# Reading a nanobody interface on a DUF2949 domain, one change at a time

The target is a DUF2949 domain-containing protein from Cyanophyceae, and the binder is a nanobody.

Target sequence: MTTSQGQEIMEFNLQVTELGRFLQEELTISPAEISLVMQKQEELKAPIPMLLWQYGLVSRSRLDHLFDWLESQN

Starting nanobody, the first baseline: QVQLVESGGGLVQAGGSLRLSCAASGFTSGNYVTHWYRQAPGKEREWVAAISSSGEFAHYADSVKGRFTISRDNAKNTVYLQMNSLKPEDTAVYYCNVFERISRGQTEEYWGQGTQVTVSS

Computed backbone of the complex, before any changes:
Amino acid sequence: MTTSQGQEIMEFNLQVTELGRFLQEELTISPAEISLVMQKQEELKAPIPMLLWQYGLVSRSRLDHLFDWLESQN
Amino acid sequence: QVQLVESGGGLVQAGGSLRLSCAASGFTSGNYVTHWYRQAPGKEREWVAAISSSGEFAHYADSVKGRFTISRDNAKNTVYLQMNSLKPEDTAVYYCNVFERISRGQTEEYWGQGTQVTVSS
């Protein structure tokens, strides 16, 4: 069966990005929680920091830093 | 149960202004985020702006930054989208969307019916 490979690949790819490393290492966000956020981002196109905040995964003070960090990567 | 009622859409000339409202009721917690989305015919849905339930955070898509303002009236449990300097490309159905946080990693999602905004040149 080859049907579950895409979900693992997506979770792994975010996990190795600079954002994914920050989320896991600095904010202690689990791979399962990252997968949930990524699924919603693909569905809704909302900014990842807002999705993280609405799920209770990031504090208010860190939300501002996340938006600034993401803006600097563009 | 949560209900979202949108209003304030209509026809306006380019350069004009409109204020959209999203009145919400039935939340079981005080933790939610309200988003505005828009969708023009034949296009994918586009995120426009978001505000937290306390009003402490507001963020905008680049395409509307400086022209649109999202705000909240806590007494009325209503979120507003003030749209200024409207352009024909702002023409779309605008949707109110709310996520209510139940616990870490668990939310409930609600959508309004949409309100049409048409900007003529």
């Amino acid at each position: 069966m080859t049907t579950s490979q895409g979900q693992e690949i997506m979770e792994f790819n975010l996990q190795v990005t600079e954002l994914g490393r920050f989320l896991q290492e600095e904010l202690t966000i689990s791979p399962a929680e990252i997968s949930l956020v990524m699924q919603k981002q693909e569905e809704l196109k909302a900014p990842i920091p807002m999705l993280l905040w609405q799920y209770g995964l990031v504090s208010r003070s860190r939300l501002d830093h996340l938006f600034d960090w993401l803006e600097s990567q563009n | 149960q949560v209900q979202l009622v949108e209003s304030g859409g209509g026809l306006v000339q380019a350069g004009g202004s409109l204020r959209l409202s999203c009145a919400a009721s039935g939340f079981t917690s005080g933790n939610y985020v309200t988003h505005w989305y828009r969708q023009a015919p034949g296009k994918e849905r586009e995120w426009v702006a978001a505000i937290s339930s306390s009003g402490e955070f507001a963020h905008y898509a680049d395409s509307v930054k400086g022209r649109f303002t999202i705000s909240r009236d806590n007494a009325k449990n209503t979120v507003y989208l003030q749209m200024n300097s409207l352009k024909p490309e702002d023409t779309a159905v605008y949707y109110c969307n709310v996520f209510e946080r139940i616990s870490r990693g668990q939310t409930e999602e609600y959508w309004g019916q949409g309100t049409q905004v048409t900007v003529s040149s």

Structures and binding effects alike are computed here, not measured, so whether any design really binds is unknown. Residues are numbered sequentially along each chain.

## CDR2 and CDR3 around Arg60 and Tyr55

Round 1 is phenylalanine 57 to tyrosine, in the binder's CDR2. Phe57 rests against the target's Arg60 and Leu63, and the change adds a hydroxyl to the ring. The claim: this change would impair recognition of the target. True?

Result: True, recognition is predicted to be impaired, and the baseline stays. The model gives no reliable placement for Tyr57, so the contacts can't say why.

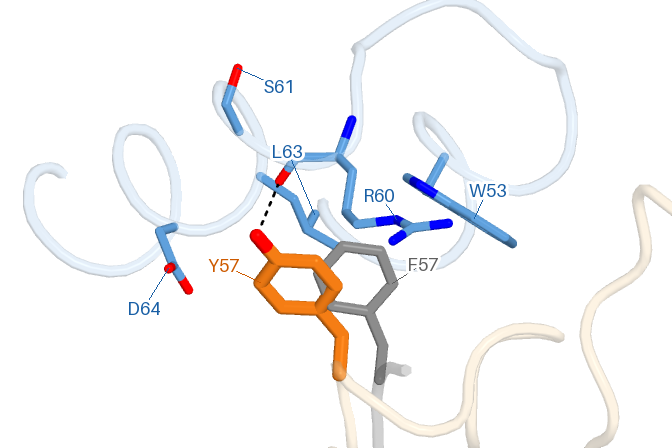
Phenylalanine 57 to tyrosine, with the old side chain in gray, the new one in orange and target residues, including Arg60, Leu63 and Asp64, in blue. In every panel, a dashed line is a polar contact in that particular model; the text goes by what most predictions agree on, which may be fewer bonds.

Round 2 pairs serine 103 to aspartate with glycine 105 to proline, both in CDR3. Ser103 only grazes the target's Tyr55, while Gly105 shares a backbone-to-backbone hydrogen bond with it. Does the double variant hold on to the target more tightly?

Result: Seemingly not; its grip is predicted to loosen, so the baseline is kept. Neither new residue is placed with confidence. Proline's rigid ring may disturb the backbone pairing at 105, but the two effects can't be separated.

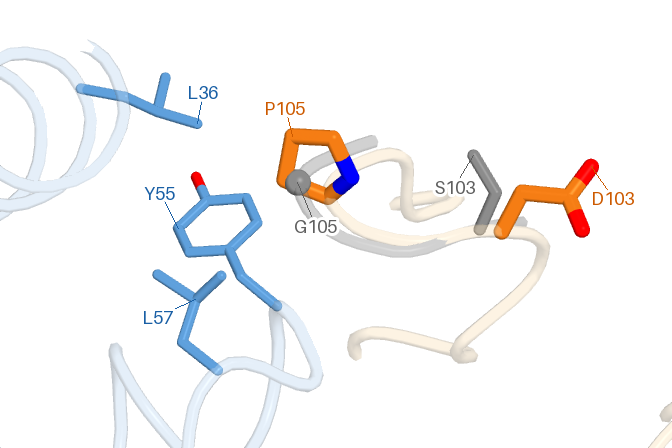
Glycine 105 to proline and serine 103 to aspartate, near target Leu36, Tyr55 and Leu57.

Round 3 combines phenylalanine 99 to tyrosine with serine 103 to aspartate, again in CDR3. Phe99 lies against the target's Lys40, Leu44 and Gln54; Ser103 makes its slight contact with Tyr55. Can this variant out-bind the baseline?

Result: No, it is predicted to fall short, and the baseline is unchanged. Neither new side chain has a trustworthy position, so the contacts leave the loss unexplained.

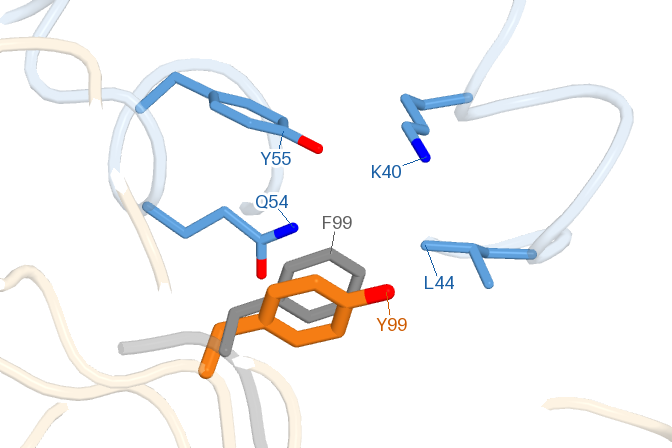
Phenylalanine 99 to tyrosine, near target Lys40, Leu44, Gln54 and Tyr55.

## The loops facing Trp53 and Gln54

Round 4 is arginine 101 to isoleucine, in CDR3. Arg101's side chain hydrogen-bonds to the backbone of the target's Trp53 and sits against Gly56. Assume the change were introduced. Is binding to the target predicted to drop?

Result: No, it is predicted to stay level, and the baseline is retained. Ile101 loses the hydrogen bond but nestles against the target's Gln54 and Gly56. Elsewhere, binder Trp47 and His59 reach target Met50 and Phe99 reaches Tyr55, while Arg45 gives up its bond to Glu43's backbone. Greasy packing may offset the lost polar contact.

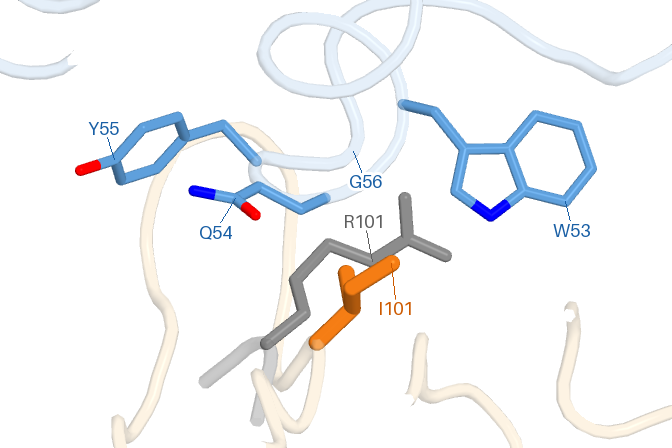
Arginine 101 to isoleucine, near target Trp53, Gln54, Tyr55 and Gly56.

Round 5 joins glutamate 56 to proline, in CDR2, with glycine 105 to asparagine, in CDR3. Glu56 forms a salt bridge with the target's Arg60, and Gly105 has its backbone bond with Tyr55. Would this variant bind the target less well than the baseline?

Result: Yes, less well, by prediction; the baseline stands. The new residues have no dependable pose. Proline carries no charge to pair with Arg60, which may contribute, though the share of each change is unknown.

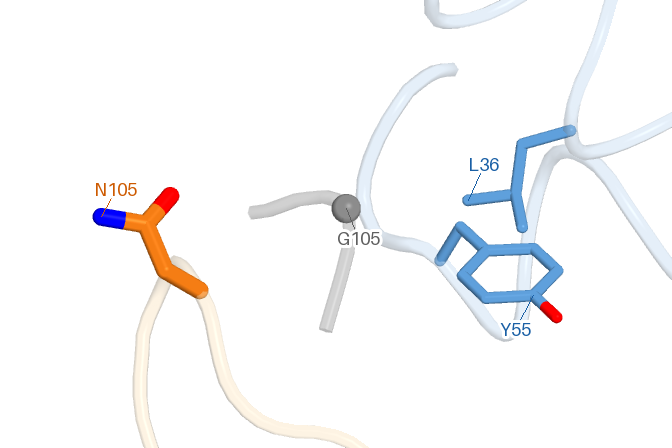
Glycine 105 to asparagine, laid onto the earlier design's pose, near target Leu36 and Tyr55.

Round 6 brings valine 33 to tryptophan, in CDR1, together with serine 52 to tyrosine, in CDR2. Val33 fits against the target's Met50, Trp53 and Gln54; Ser52 just brushes Trp53. Would the pair outcompete the baseline for the target?

Result: No, plausibly it would lose, according to the model, and the baseline holds. Neither large side chain is placed reliably. Crowding is a reasonable guess, since both replacements are much bulkier.

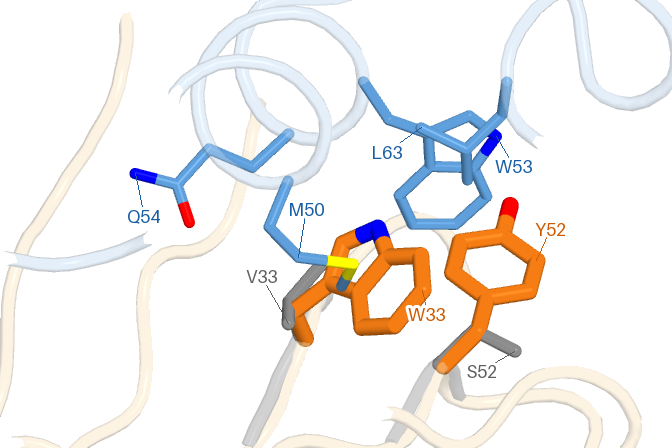
Valine 33 to tryptophan and serine 52 to tyrosine, laid onto the earlier design's pose, near target Met50, Trp53, Gln54 and Leu63.

## His59, Arg104 and Phe99

Round 7 is histidine 59 to serine, in CDR2, where the histidine leans on the target's Phe67. The claim: this change would impair recognition of the target. True?

Result: Not true; recognition is predicted to stay steady, and the baseline is not replaced. Ser59 makes only faint contact with target Pro47 and Met50. Binder Thr107 picks up Gln54, while Arg45 loses its bond to Glu43's backbone. The histidine's ring seems to contribute little here.

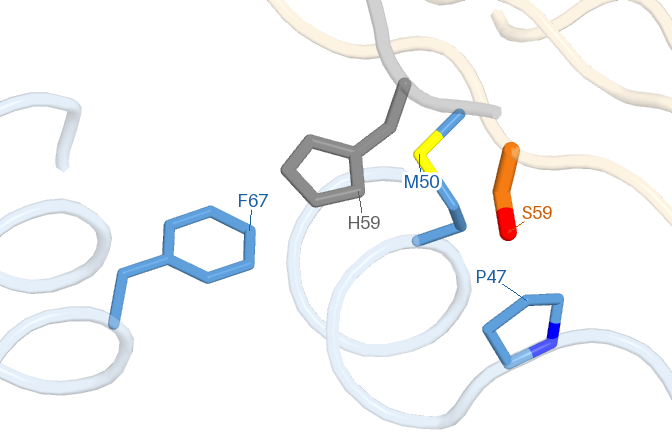
Histidine 59 to serine, near target Pro47, Met50 and Phe67.

Round 8 is arginine 104 to leucine, in CDR3. Arg104 forms a salt bridge with the target's Glu33 and also rests on Leu57. Does the leucine variant hold on to the target more tightly?

Result: Seemingly not; its grip is predicted to loosen greatly, and the baseline remains. Leu104 has no reliable pose, but an uncharged side chain cannot pair with Glu33, which probably matters.

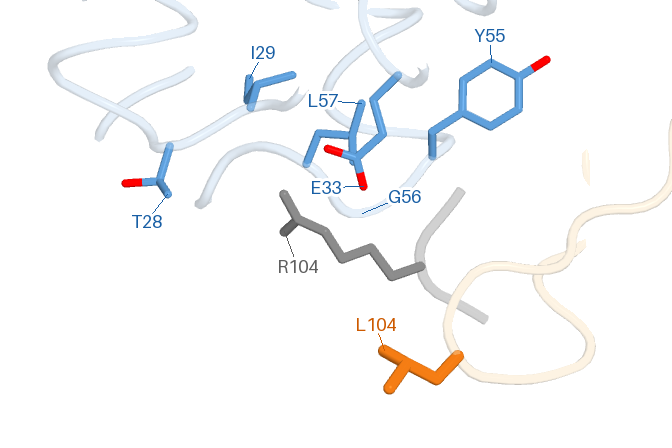
Arginine 104 to leucine, laid onto the earlier design's pose, near target Glu33, Tyr55 and Leu57.

Round 9 is phenylalanine 99 to alanine, which removes the ring that touches the target's Lys40, Leu44 and Gln54. Can the alanine variant out-bind the baseline?

Result: Yes, it is predicted to, and it becomes the new baseline. Ala99 keeps only Gln54, which binder Thr107 now touches too. Fewer contacts don't explain a gain; relief from crowding is one possibility.

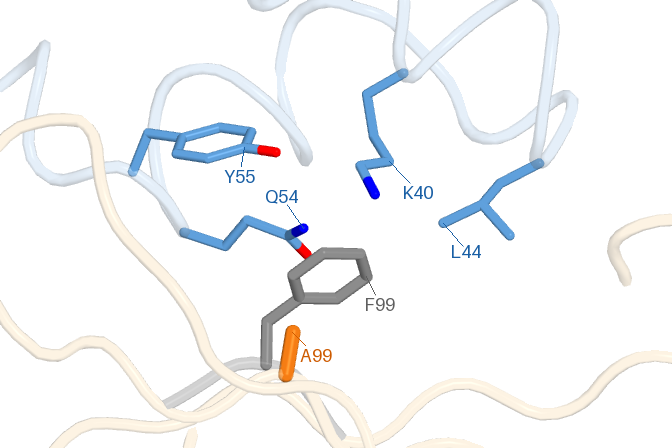
Phenylalanine 99 to alanine, near target Lys40, Leu44, Gln54 and Tyr55.

## Arg60 and Tyr55 again, with Ala99 in place

Round 10 is glutamate 56 to aspartate, a shorter side chain with the same charge. Glu56 is still in its salt bridge with the target's Arg60. Assume the change were introduced. Is binding predicted to drop?

Result: No, it is predicted to stay level, and the baseline carries on. Asp56 contacts Arg60 through a hydrogen bond from its own backbone instead of the salt bridge. Keeping a negative charge near Arg60 may be enough.

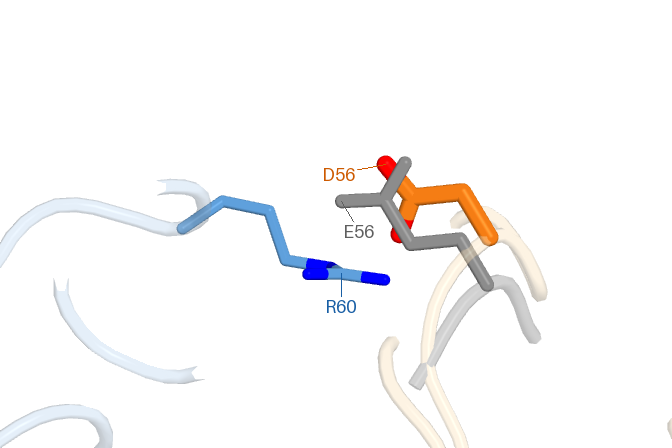
Glutamate 56 to aspartate, near target Arg60.

Round 11 is glycine 105 to isoleucine. Gly105 still pairs backbone to backbone with the target's Tyr55. Would this variant bind the target less well than the baseline?

Result: Yes, much less well, the model predicts, so the baseline is kept. Ile105 has no confident placement. A bulky side chain probably doesn't fit where glycine has none.

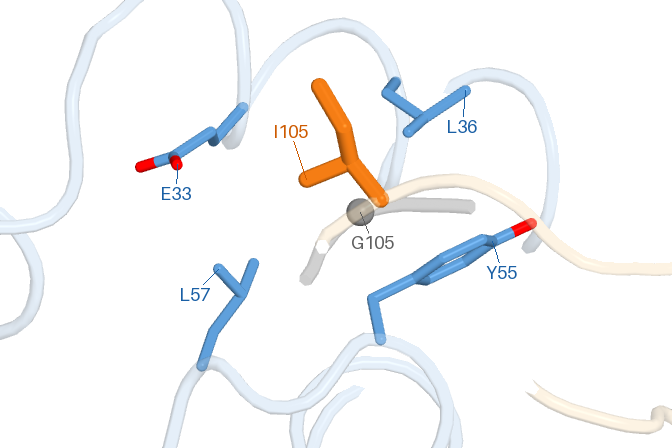
Glycine 105 to isoleucine, near target Glu33, Leu36, Tyr55 and Leu57.

Round 12 couples phenylalanine 57 to tyrosine with arginine 101 to threonine. Phe57 now lies against the target's Met50, Leu63 and Phe67; Arg101 bonds to Trp53's backbone and touches Gly56. Would this variant outcompete the baseline for the target?

Result: Yes, plausibly it would, by prediction, and it becomes the new baseline. Tyr57 touches target Met50, Arg60, Leu63, Asp64 and Phe67, and its side chain hydrogen-bonds to Asp64 and to Arg60's backbone. Thr101's side chain bonds to Gln54's backbone. Elsewhere, binder Asn31 meets Trp53, Val33 meets Met50 and Trp47 meets Lys45, while His59 leaves Phe67 and Trp111 leaves Leu44. The tyrosine hydroxyl may help, but the same change lost by itself in round 1, and nothing here isolates it from threonine 101.

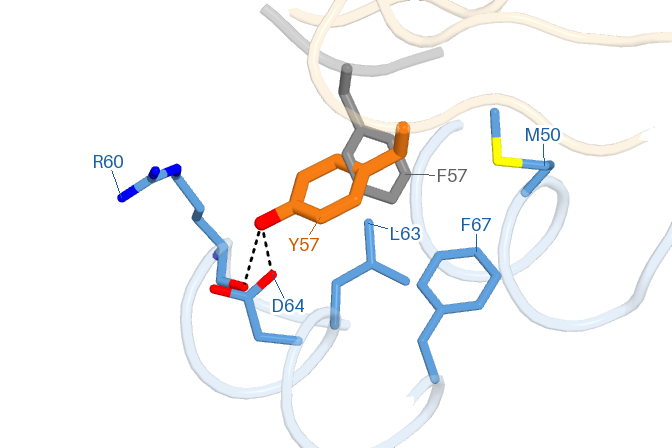
Phenylalanine 57 to tyrosine, near target Met50, Arg60, Leu63, Asp64 and Phe67.

## CDR residues near Glu33 and Trp53

Round 13 combines asparagine 31 to glutamate, in CDR1, with arginine 104 to tyrosine, in CDR3. Asn31 rests on the target's Trp53; Arg104 has its salt bridge with Glu33 and its contact with Leu57. The claim: the pair would impair recognition of the target. True?

Result: True, recognition is predicted to be severely impaired, and the baseline stays. Tyr104 still hydrogen-bonds to Glu33 and touches it and Leu57, but it lacks arginine's positive charge, a likely part of the loss. Glu31 only skims Trp53, and Tyr57 drops its bond to Arg60's backbone.

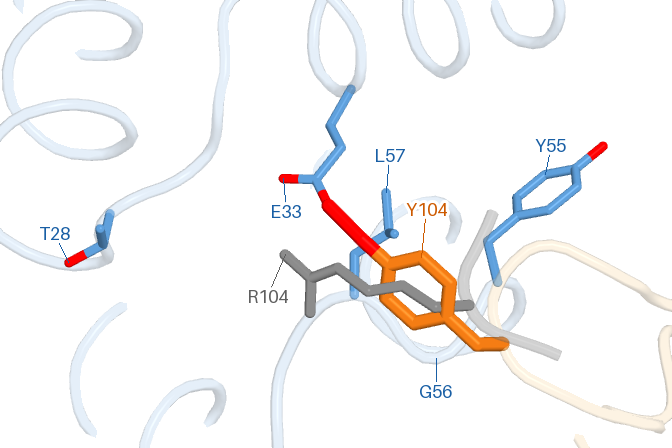
Arginine 104 to tyrosine, near target Thr28, Glu33, Tyr55 and Leu57.

Round 14 pairs tyrosine 32 to threonine, in CDR1, with threonine 101 to isoleucine, in CDR3. Tyr32 merely grazes the target's Trp53, and Thr101 bonds to Gln54's backbone. Does this variant hold on to the target more tightly?

Result: Seemingly yes, by prediction, and it becomes the new baseline. Ile101 lies against target Gln54 and Gly56, while Thr32 has no lasting contact. Binder Tyr37 gains Ala46, Trp47 exchanges Lys45 for Met50, and Tyr57 gains Trp53; Asn31 loses Trp53 and Val33 loses Met50. Isoleucine's greasy packing may help, though the two changes aren't separated.

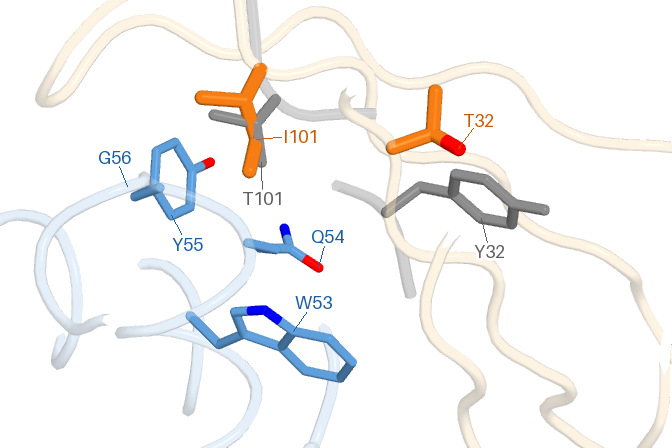
Threonine 101 to isoleucine and tyrosine 32 to threonine, near target Trp53, Gln54, Tyr55 and Gly56.

Round 15 joins valine 33 to alanine with arginine 104 to tyrosine. Val33 sits against the target's Trp53 and Gln54. Arg104 keeps its salt bridge with Glu33 and its contact with Leu57, and its side chain also bonds to Thr28's backbone. Can this variant out-bind the baseline?

Result: No, it is predicted to fall far short, and the baseline is untouched. Neither new residue is placed reliably. Losing the positive charge opposite Glu33 is again a likely factor, with the alanine's share unknown.

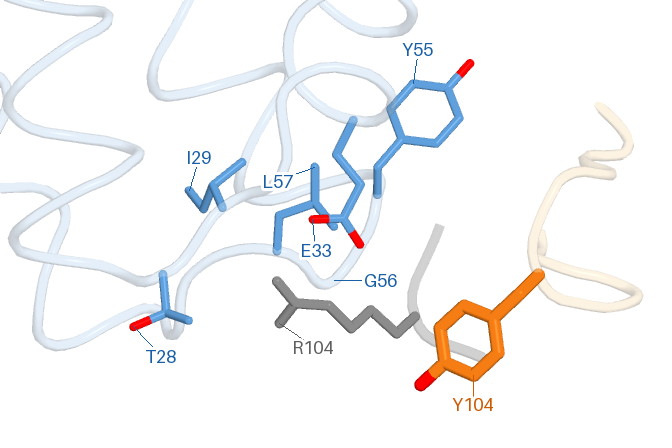
Arginine 104 to tyrosine, laid onto the earlier design's pose, near target Thr28, Glu33, Tyr55 and Leu57.

Round 16 is serine 52 to proline, in CDR2, where Ser52 now rests on the target's Trp53. Assume the change were introduced. Is binding to the target predicted to drop?

Result: Yes, it is predicted to drop sharply, and the baseline is kept. Pro52 touches both Met50 and Trp53, so its own contacts don't explain the loss. Nearby, Tyr37 loses Ala46, Trp47 swaps Met50 for Lys45, Ala50 gains Met50, and Tyr57 trades Trp53 for Asp64. Proline's rigidity may strain the loop.

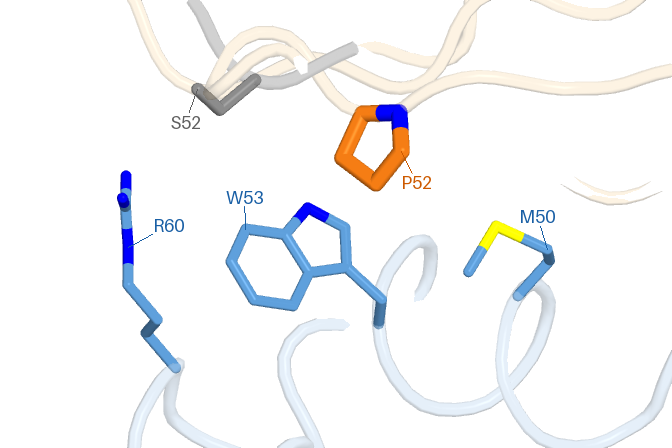
Serine 52 to proline, near target Met50, Trp53 and Arg60.

## The overall best design

The best design is the one from round 14. It differs from the start by threonine 32, tyrosine 57, alanine 99 and isoleucine 101, and is predicted to bind far better, with moderate confidence in its modelled interface.

Final sequence: QVQLVESGGGLVQAGGSLRLSCAASGFTSGNTVTHWYRQAPGKEREWVAAISSSGEYAHYADSVKGRFTISRDNAKNTVYLQMNSLKPEDTAVYYCNVAEIISRGQTEEYWGQGTQVTVSS

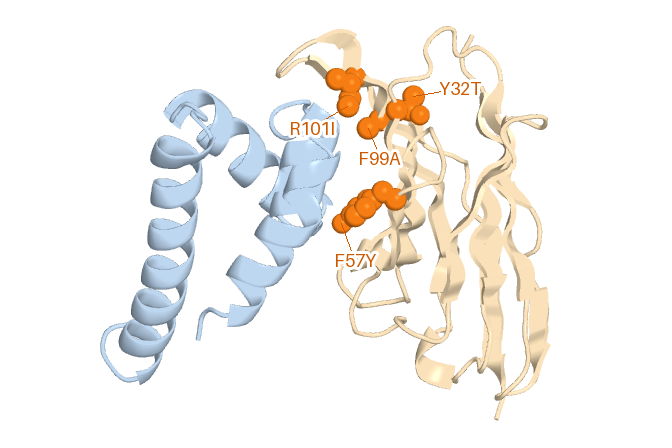
The whole final complex, with the target in pale blue, the binder in pale orange and the side chains that differ from the start as orange spheres.

## What this target wants from a binder

The predictions most clearly favor arginine at binder position 104, facing the target's Glu33. Leucine alone lost badly, and tyrosine did so in two different pairs. Glycine at 105, beside Tyr55, looks nearly as firm: isoleucine failed alone, and proline and asparagine failed in pairs.

Opposite Arg60, position 56 favors a negative charge; aspartate matched glutamate, while proline sat in a losing pair. Position 57 suits an aromatic ring, but the case for tyrosine depends on context, since it lost alone and later won alongside threonine 101.

At 99, small alanine beat phenylalanine. At 101, isoleucine matched arginine at the start and later arrived in a winning pair, so a greasy side chain near Gln54 and Gly56 is at least tolerated. Position 59 accepted serine without a predicted cost.

Near Trp53, the predictions favor keeping serine at 52 and avoiding proline there. Valine at 33 is the cautious choice, because tryptophan and alanine appeared only in losing pairs. Aspartate at 103 likewise appeared only in losing pairs, so its own effect remains open.